The target is a MoaD/ThiS family protein from a Candidatus Bathyarchaeota archaeon.

Target sequence: MKALIEFLGYASMKAGREWLWVAIEKGETLYDVFLRRLTSTLDAKTAESLKAAFLRGELRIAVNGRVVDRFDVELNDGDRILVFPMVAGG

Starting binder sequence: MSKKEQIAELRESISNTRNVLDQLREELAAAEPGSEEARSLRQQIASLIQEIAYLQNKLRRVEA

Here is the predicted structure of the unmutated complex.
């Protein structure tokens, strides 16, 4: 199975690309993608930069056009994951 | 990737981005006017509008 991650605007600058196909297995969630699949597919520094941006509240995620607030969202074959900027107000 | 596949992917990306934009507009409508949340949402919405325009321009180039 595979999912497509699309990086918009600032997220694309952090990722060094506009999109990335990642292999996933049945039962995997957004946690699995961001903890394992991104690290194994991107270089470690790029993966850590994206994770840090999430932890700072700079990025939001949508799955198949629906903004998600939880990372325990289970993924299916062909899912489209959109990563886009969230501007912190301060 | 074939021209047909590129067009389909761009159309799906545009559609996916529009759905997110619509959800952010709903969040903005529920947010307190003048709040930091409302300000942040307006900036995100503006960014997504720019991304849609970029994707539409890409689509036009592929379709030409």
């Amino acid at each position: 199975m595979k999912a497509l991650i699309e990086f918009l605007g600032y997220a694309s600058m952090k990722a060094g690309r506009e999109w990335l196909w990642v292999a996933i297995e049945k039962g995997e969630t957004l946690y699995d993608v961001f903890l394992r699949r991104l690290t194994s597919t991107l270089d470690a520094k790029t993966a850590e930069s994206l994770k840090a941006a999430f932890l700072r509240g700079e990025l939001r995620i949508a799955v198949n056009g629906r903004v998600v607030d939880r990372f325990d969202v289970e993924l299916n074959d062909g899912d489209r994951i959109l990563v886009f900027p969230m501007v912190a107000g301060g | 990737m074939s021209k047909k596949e590129q067009i389909a992917e761009l159309r799906e990306s545009i559609s996916n981005t529009r759905n997110v934009l619509d959800q952010l507009r709903e969040e903005l409508a529920a947010a307190e006017p003048g709040s930091e949340e409302a300000r942040s949402l307006r900036q995100q919405i503006a960014s997504l509008i720019q991304e849609i325009a970029y994707l539409q321009n890409k689509l036009r180039r592929v379709e030409a």

All structures and binding outcomes here are computed predictions of the interface, and none was checked by experiment.

## Variant 1: L24Y

L24, on the binder's first helix, only grazed target R60 and F84. With tyrosine there, the variant was predicted to bind more weakly than the starting design, which remained the current lead. The complex could not be modelled reliably, so there were no new contacts to inspect. One possibility is that the rigid ring fitted poorly in a space suited to leucine.

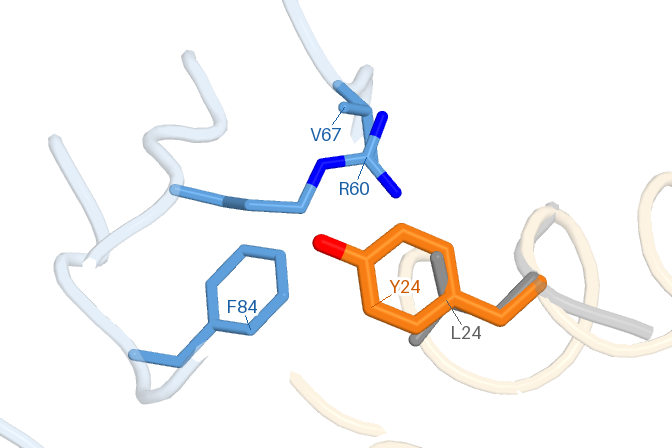
L24Y overlaid on the earlier design's pose, with the old side chain in gray, the new one in orange and target R60, V67 and F84 in blue. Each close-up shows one of several predicted models, with close polar atoms joined by dashes; the description keeps to bonds found in a majority of the models.

## Variant 2: Q43F

On the second helix, binder Q43 made marginal contact with target V87 and was changed to phenylalanine. Predicted binding was greatly reduced. An aromatic ring can in principle pack against valine, but no dependable pose emerged, and the original light contact does not explain so large a loss.

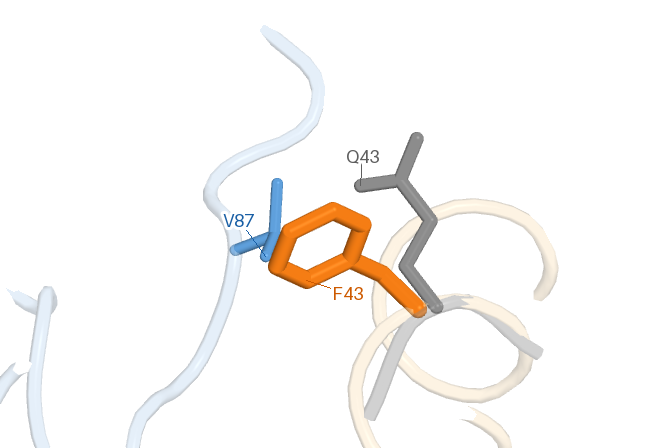
Q43F placed on the earlier design's pose, beside target V87.

## Variant 3: Q44R

The neighboring binder residue, Q44, rested against target M86. Replacing it with arginine was expected to hurt binding badly. The variant's placement on the target was uncertain, so any reason is a guess: a longer, positive side chain may have been crowded here, or repelled by nearby target R60.

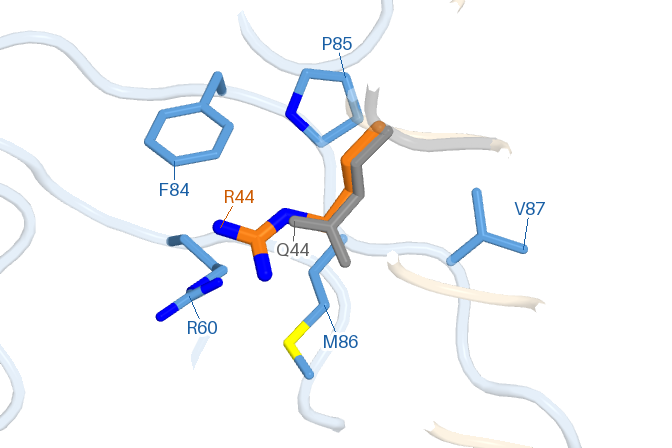
Q44R superimposed on the earlier design's pose, with target R60, F84, P85, M86 and V87.

## Variant 4: E51R

This mutation reversed the charge of binder E51, a second-helix residue that lay against target L8 and hydrogen-bonded to the backbone of target G9. The variant was predicted to bind much more tightly and became the current lead.

R51 gave up the backbone hydrogen bond, stayed against target L8 and formed a salt bridge with target E6. Elsewhere, binder N16 gained contact with target N64, and binder Q44 with target F84. Arginine probably suited this spot because its hydrocarbon stem could lie along the leucine while its positive tip reached an acidic group that glutamate would tend to repel.

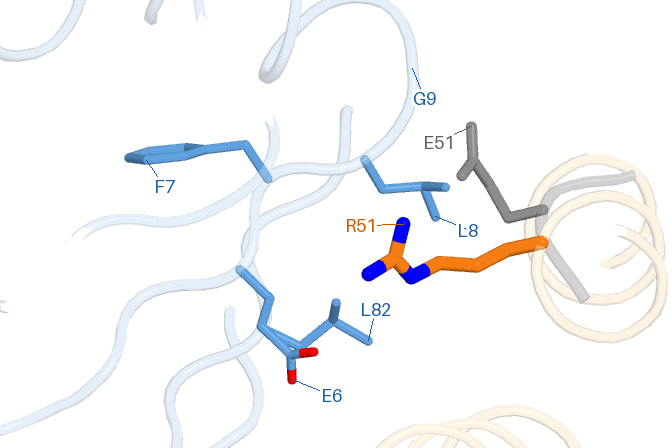
E51R with target E6, F7, L8, G9 and L82.

## Variant 5: S13K

In the current lead, now carrying R51, first-helix S13 hydrogen-bonded to target E6 and R80. A lysine in its place was predicted to diminish binding.

K13 lay against target E6 and formed a salt bridge with it, but no longer bonded to R80. Binder E12 also lost its packing against target R80, as did binder Y54 against target E18. A small hydroxyl can serve an acidic and a basic partner at once, whereas the longer lysine apparently satisfied one at the other's expense.

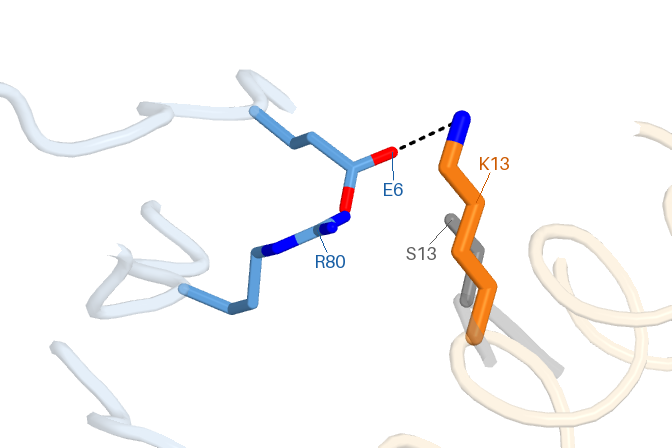
S13K beside target E6 and R80.

## Variant 6: V20M

Binder V20, in the first helix, sat against target G65 and F84 and was swapped for methionine. The result was predicted to bind more weakly than the current lead.

M20 kept both contacts and also reached target A62, V67 and L82. However, binder S13 lost its hydrogen bond to target E6, and binder N19 and L24 lost their packing against target G65 and F84, respectively. The larger side chain may have nudged the helix out of place, gaining local contact at a cost to its neighbors.

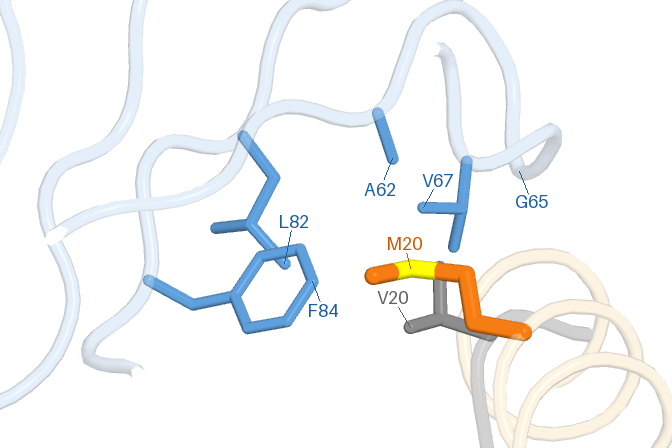
V20M among target A62, G65, V67, L82 and F84.

## Variant 7: Y54K

Late in the second helix, binder Y54 leaned on target E18 and hydrogen-bonded to it. With lysine substituted, predicted binding was essentially unchanged, and the mutation was not kept. K54 formed a salt bridge with the same glutamate, which suggests that one polar interaction stood in for another of similar worth.

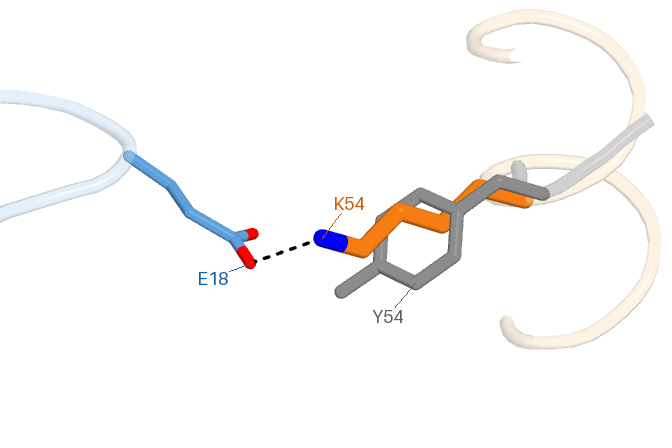
Y54K next to target E18.

## Variant 8: L24K

Binder L24, which packed against target F84 in the current lead, was changed to lysine. This variant was predicted to bind far more weakly, and it gave no trustworthy model of the complex. Leucine is a natural partner for a phenyl ring, and shielding a charged amine from water in the same place would probably be costly.

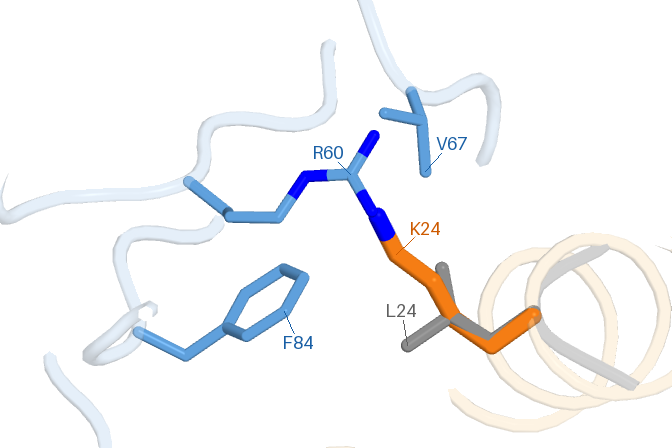
L24K laid over the earlier design's pose, with target R60, V67 and F84.

## Variant 9: L48Y

Tyrosine replaced binder L48, a second-helix residue that only brushed target L8 and L82 in the current lead. The mutation was predicted to diminish binding sharply. Without a reliable pose, the cause stayed open. Light contact need not mean spare room, and a bigger ring with a polar tip may not have fitted against this hydrophobic patch.

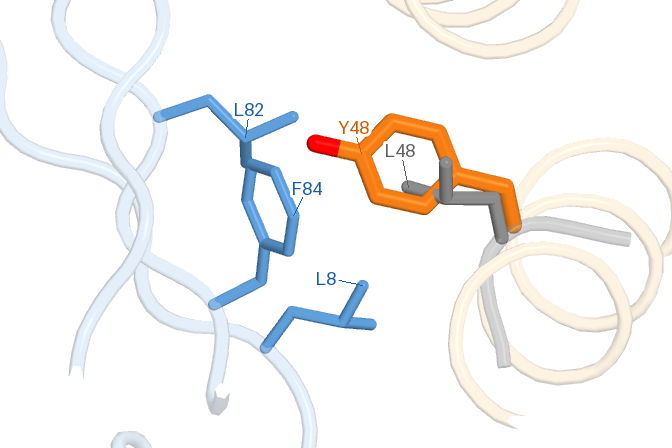
L48Y with target L8, L82 and F84.

## Variant 10: S13Q

Here binder S13, with its hydrogen bonds to target E6 and R80, became glutamine, which is also neutral and polar but longer. Predicted binding was strongly reduced.

Q13 touched target E6 and hydrogen-bonded to it, but the bond to R80 was gone, and binder Y54 no longer packed against target E18. Since no charge was added, side-chain length and the broken link to R80 seem the likelier causes.

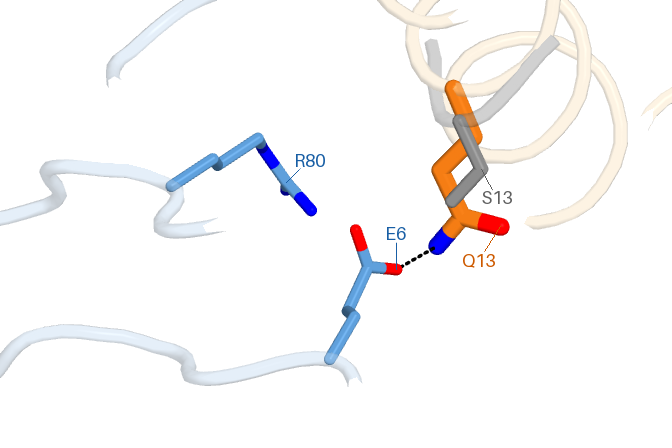
S13Q alongside target E6 and R80.

## Variant 11: S13R

Arginine was tried in place of the same binder serine, the link between target E6 and R80. It was expected to hurt binding severely.

Like lysine, R13 packed against target E6 and made a salt bridge to it, while the bond to R80 and the packing of binder Y54 on target E18 disappeared. This again pointed to a site suited to a small residue, though the contacts do not explain why arginine and glutamine fared worse than lysine.

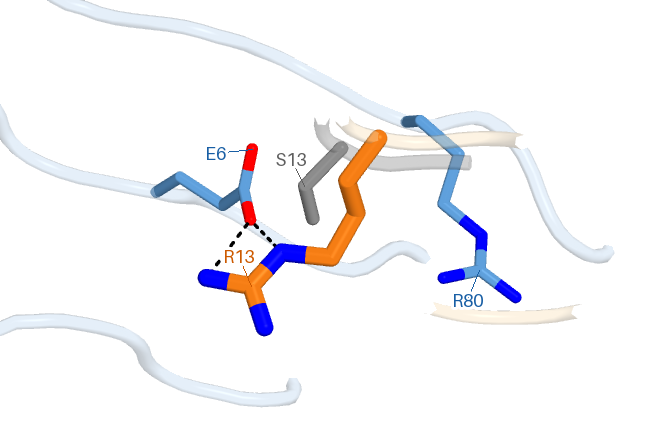
S13R shown with target E6 and R80.

## Variant 12: E12W

Binder E12, on the first helix, lay against target R80 and formed a salt bridge with it. The tryptophan variant was predicted to bind much more weakly than the current lead.

W12 still touched target R80, but the salt bridge was lost, and so was the hydrogen bond from binder S13 to that arginine. The bulky indole may have disturbed R80 enough to spoil the neighboring serine's interaction.

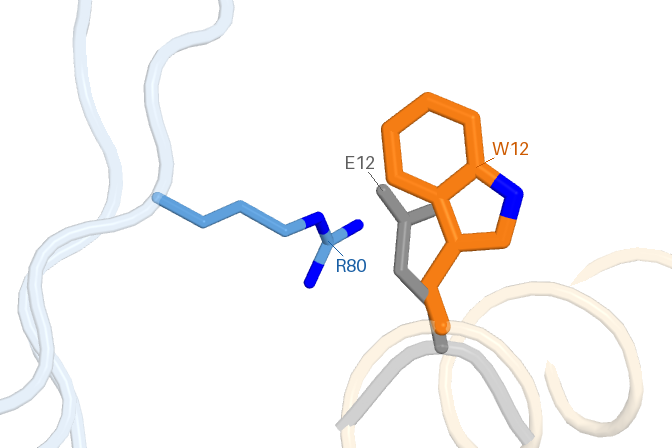
E12W next to target R80.

## Variant 13: L24P

Proline was put in place of binder L24, which sat against target F84. Predicted binding was reduced by a wide margin, and the binder could not be placed with any certainty. Proline lacks the backbone amide hydrogen that a helix relies on, so it probably distorted the first helix as well as removing the leucine contact.

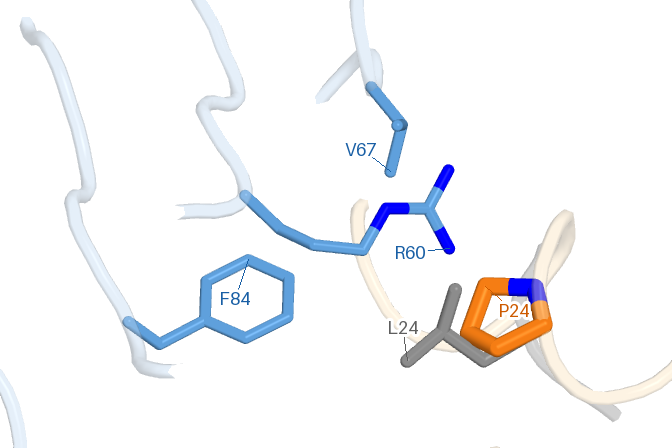
L24P mapped onto the earlier design's pose, with target R60, V67 and F84.

## Variant 14: N16L

Binder N16 rested on the target loop at N64 and G65 and was changed to leucine, similar in size but nonpolar. Predicted binding stayed about the same, so the current lead kept its asparagine.

L16 held both loop contacts and added target R80, while binder V20 picked up target A62. The position seems to depend more on shape than on polarity, and the added contacts brought no clear benefit.

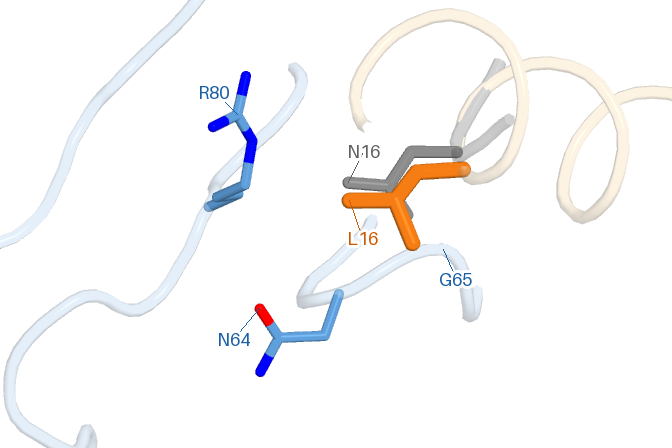
N16L with target N64, G65 and R80.

## Variant 15: N19L

One turn further along the first helix, binder N19 touched target G65. Leucine here was expected neither to help nor to hurt appreciably, and it was not carried forward.

L19 still lay on target G65. Binder V20 gained target A62 and L82, and binder R51 gained a salt bridge with target E18, but binder N16 lost its contact with target G65. These shifts may have offset one another or simply mattered little.

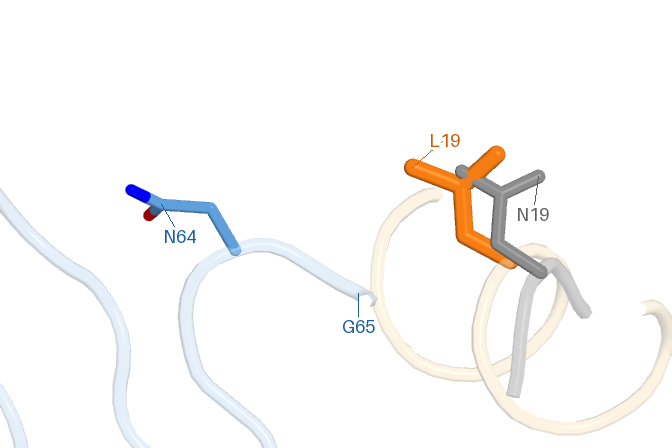
N19L beside target N64 and G65.

## Variant 16: S47L

Binder S47, on the second helix, made only glancing contact with target L8. Changing it to leucine was predicted to boost binding, and this variant, carrying both E51R and S47L, became the current lead.

L47 packed against target L8, G9 and P85. It probably covered a largely nonpolar patch that serine was too short and polar to use, and leucine also favors helices. Binder Y54 lost its packing against target E18, so that same loss is unlikely to explain the position 13 results on its own.

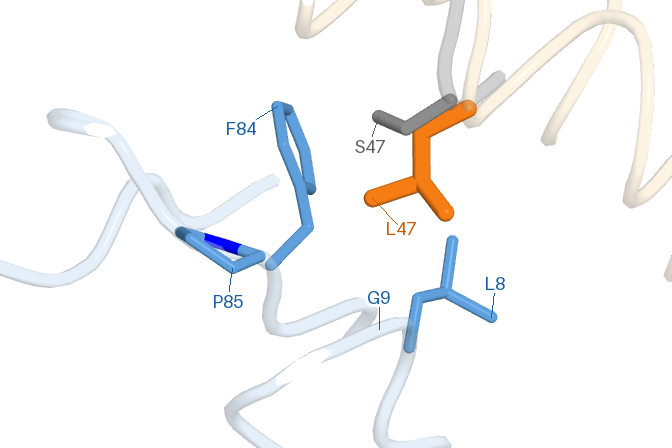
S47L among target L8, G9, F84 and P85.

## Variant 17: Q44Y

In the current lead, binder Q44 hydrogen-bonded to target R60 and lay against target F84. With tyrosine there, predicted binding was greatly reduced.

Y44 touched target R60, F84, P85, M86 and V87 and hydrogen-bonded to the backbone of P85, M86 and V87, but the hydrogen bond to R60 was lost. Such extensive contacts do not readily explain the drop. Together with Q44R, the result suggests that side chains larger than glutamine are hard to accommodate here.

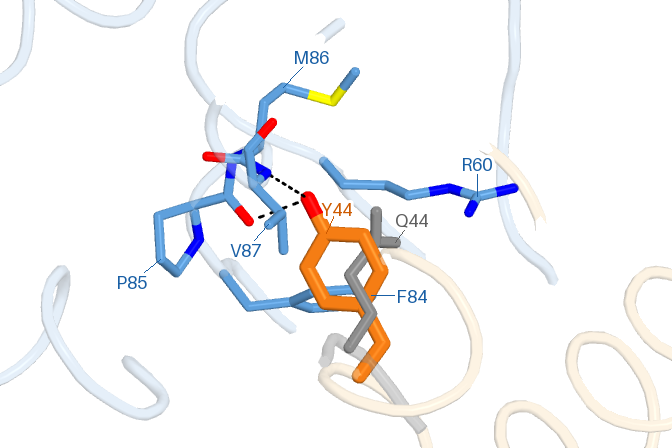
Q44Y with target R60, F84, P85, M86 and V87.

## Variant 18: E12Q

Glutamine removed the charge but kept the shape of binder E12, which packed against target R80 and formed a salt bridge with it. Predicted binding was practically unchanged, and the mutation was not adopted.

Q12 stayed against target R80 without the salt bridge. The charge therefore looked dispensable, making bulk the more plausible problem with E12W.

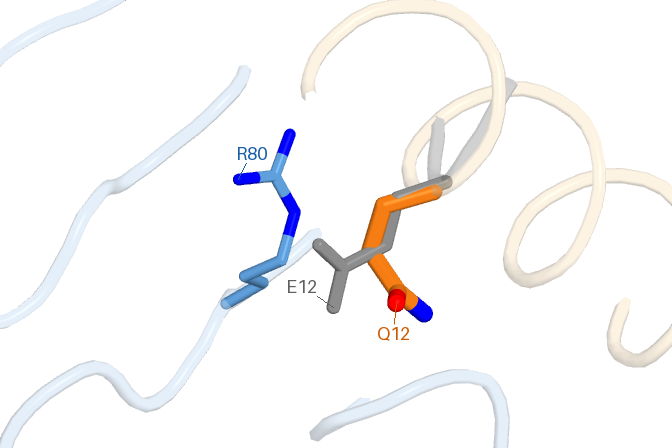
E12Q beside target R80.

## The final design

The best design overall carried E51R and S47L. It was predicted to bind much more tightly than the starting design, and its interface was modelled with confidence.

Final binder sequence: MSKKEQIAELRESISNTRNVLDQLREELAAAEPGSEEARSLRQQIALLIQRIAYLQNKLRRVEA

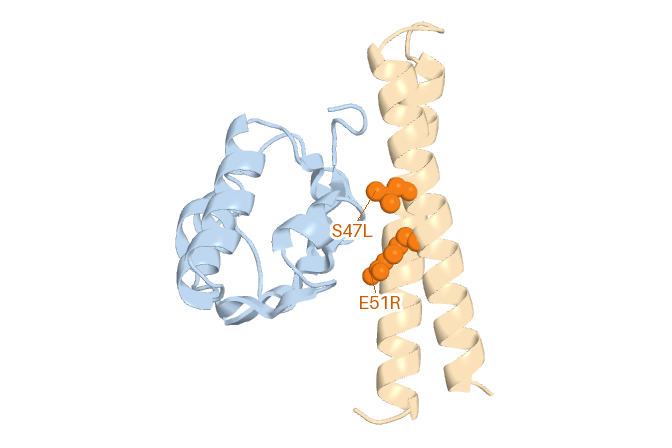
The whole final complex, with the target in pale blue, the binder in pale orange and the side chains changed by S47L and E51R as orange spheres.

## What this target wants from a binder

The predictions favor two helices covering the nonpolar surface around target L8, F84 and P85, with polar partners for the charged residues nearby. On the binder's second helix, that means leucine at 47 against target L8, G9 and P85, and arginine at 51 to pair with target E6. Glutamine was preferred at binder position 44, beside target R60 and F84, and leucine at 48. Either tyrosine or lysine at 54 served target E18.

On the binder's first helix, the models favor a small serine at 13 linking target E6 and R80, a compact valine at 20, and leucine at 24 against target F84. Binder positions 16 and 19 accepted asparagine or leucine, and 12 accepted glutamate or glutamine. In the final model, binder Q23 also hydrogen-bonded to the backbone of target G65 and V67, and binder E9 and E27 formed salt bridges with target R80 and R60, respectively, though none of these positions was varied.

The predictions argue against longer side chains at binder position 13, extra bulk at 12, 20, 44 or 48, phenylalanine at 43, and tyrosine, lysine or proline at 24. They also caution against judging a mutation by its own new contacts, since several variants gained packing or a salt bridge, lost an existing hydrogen bond, and were predicted to bind more weakly.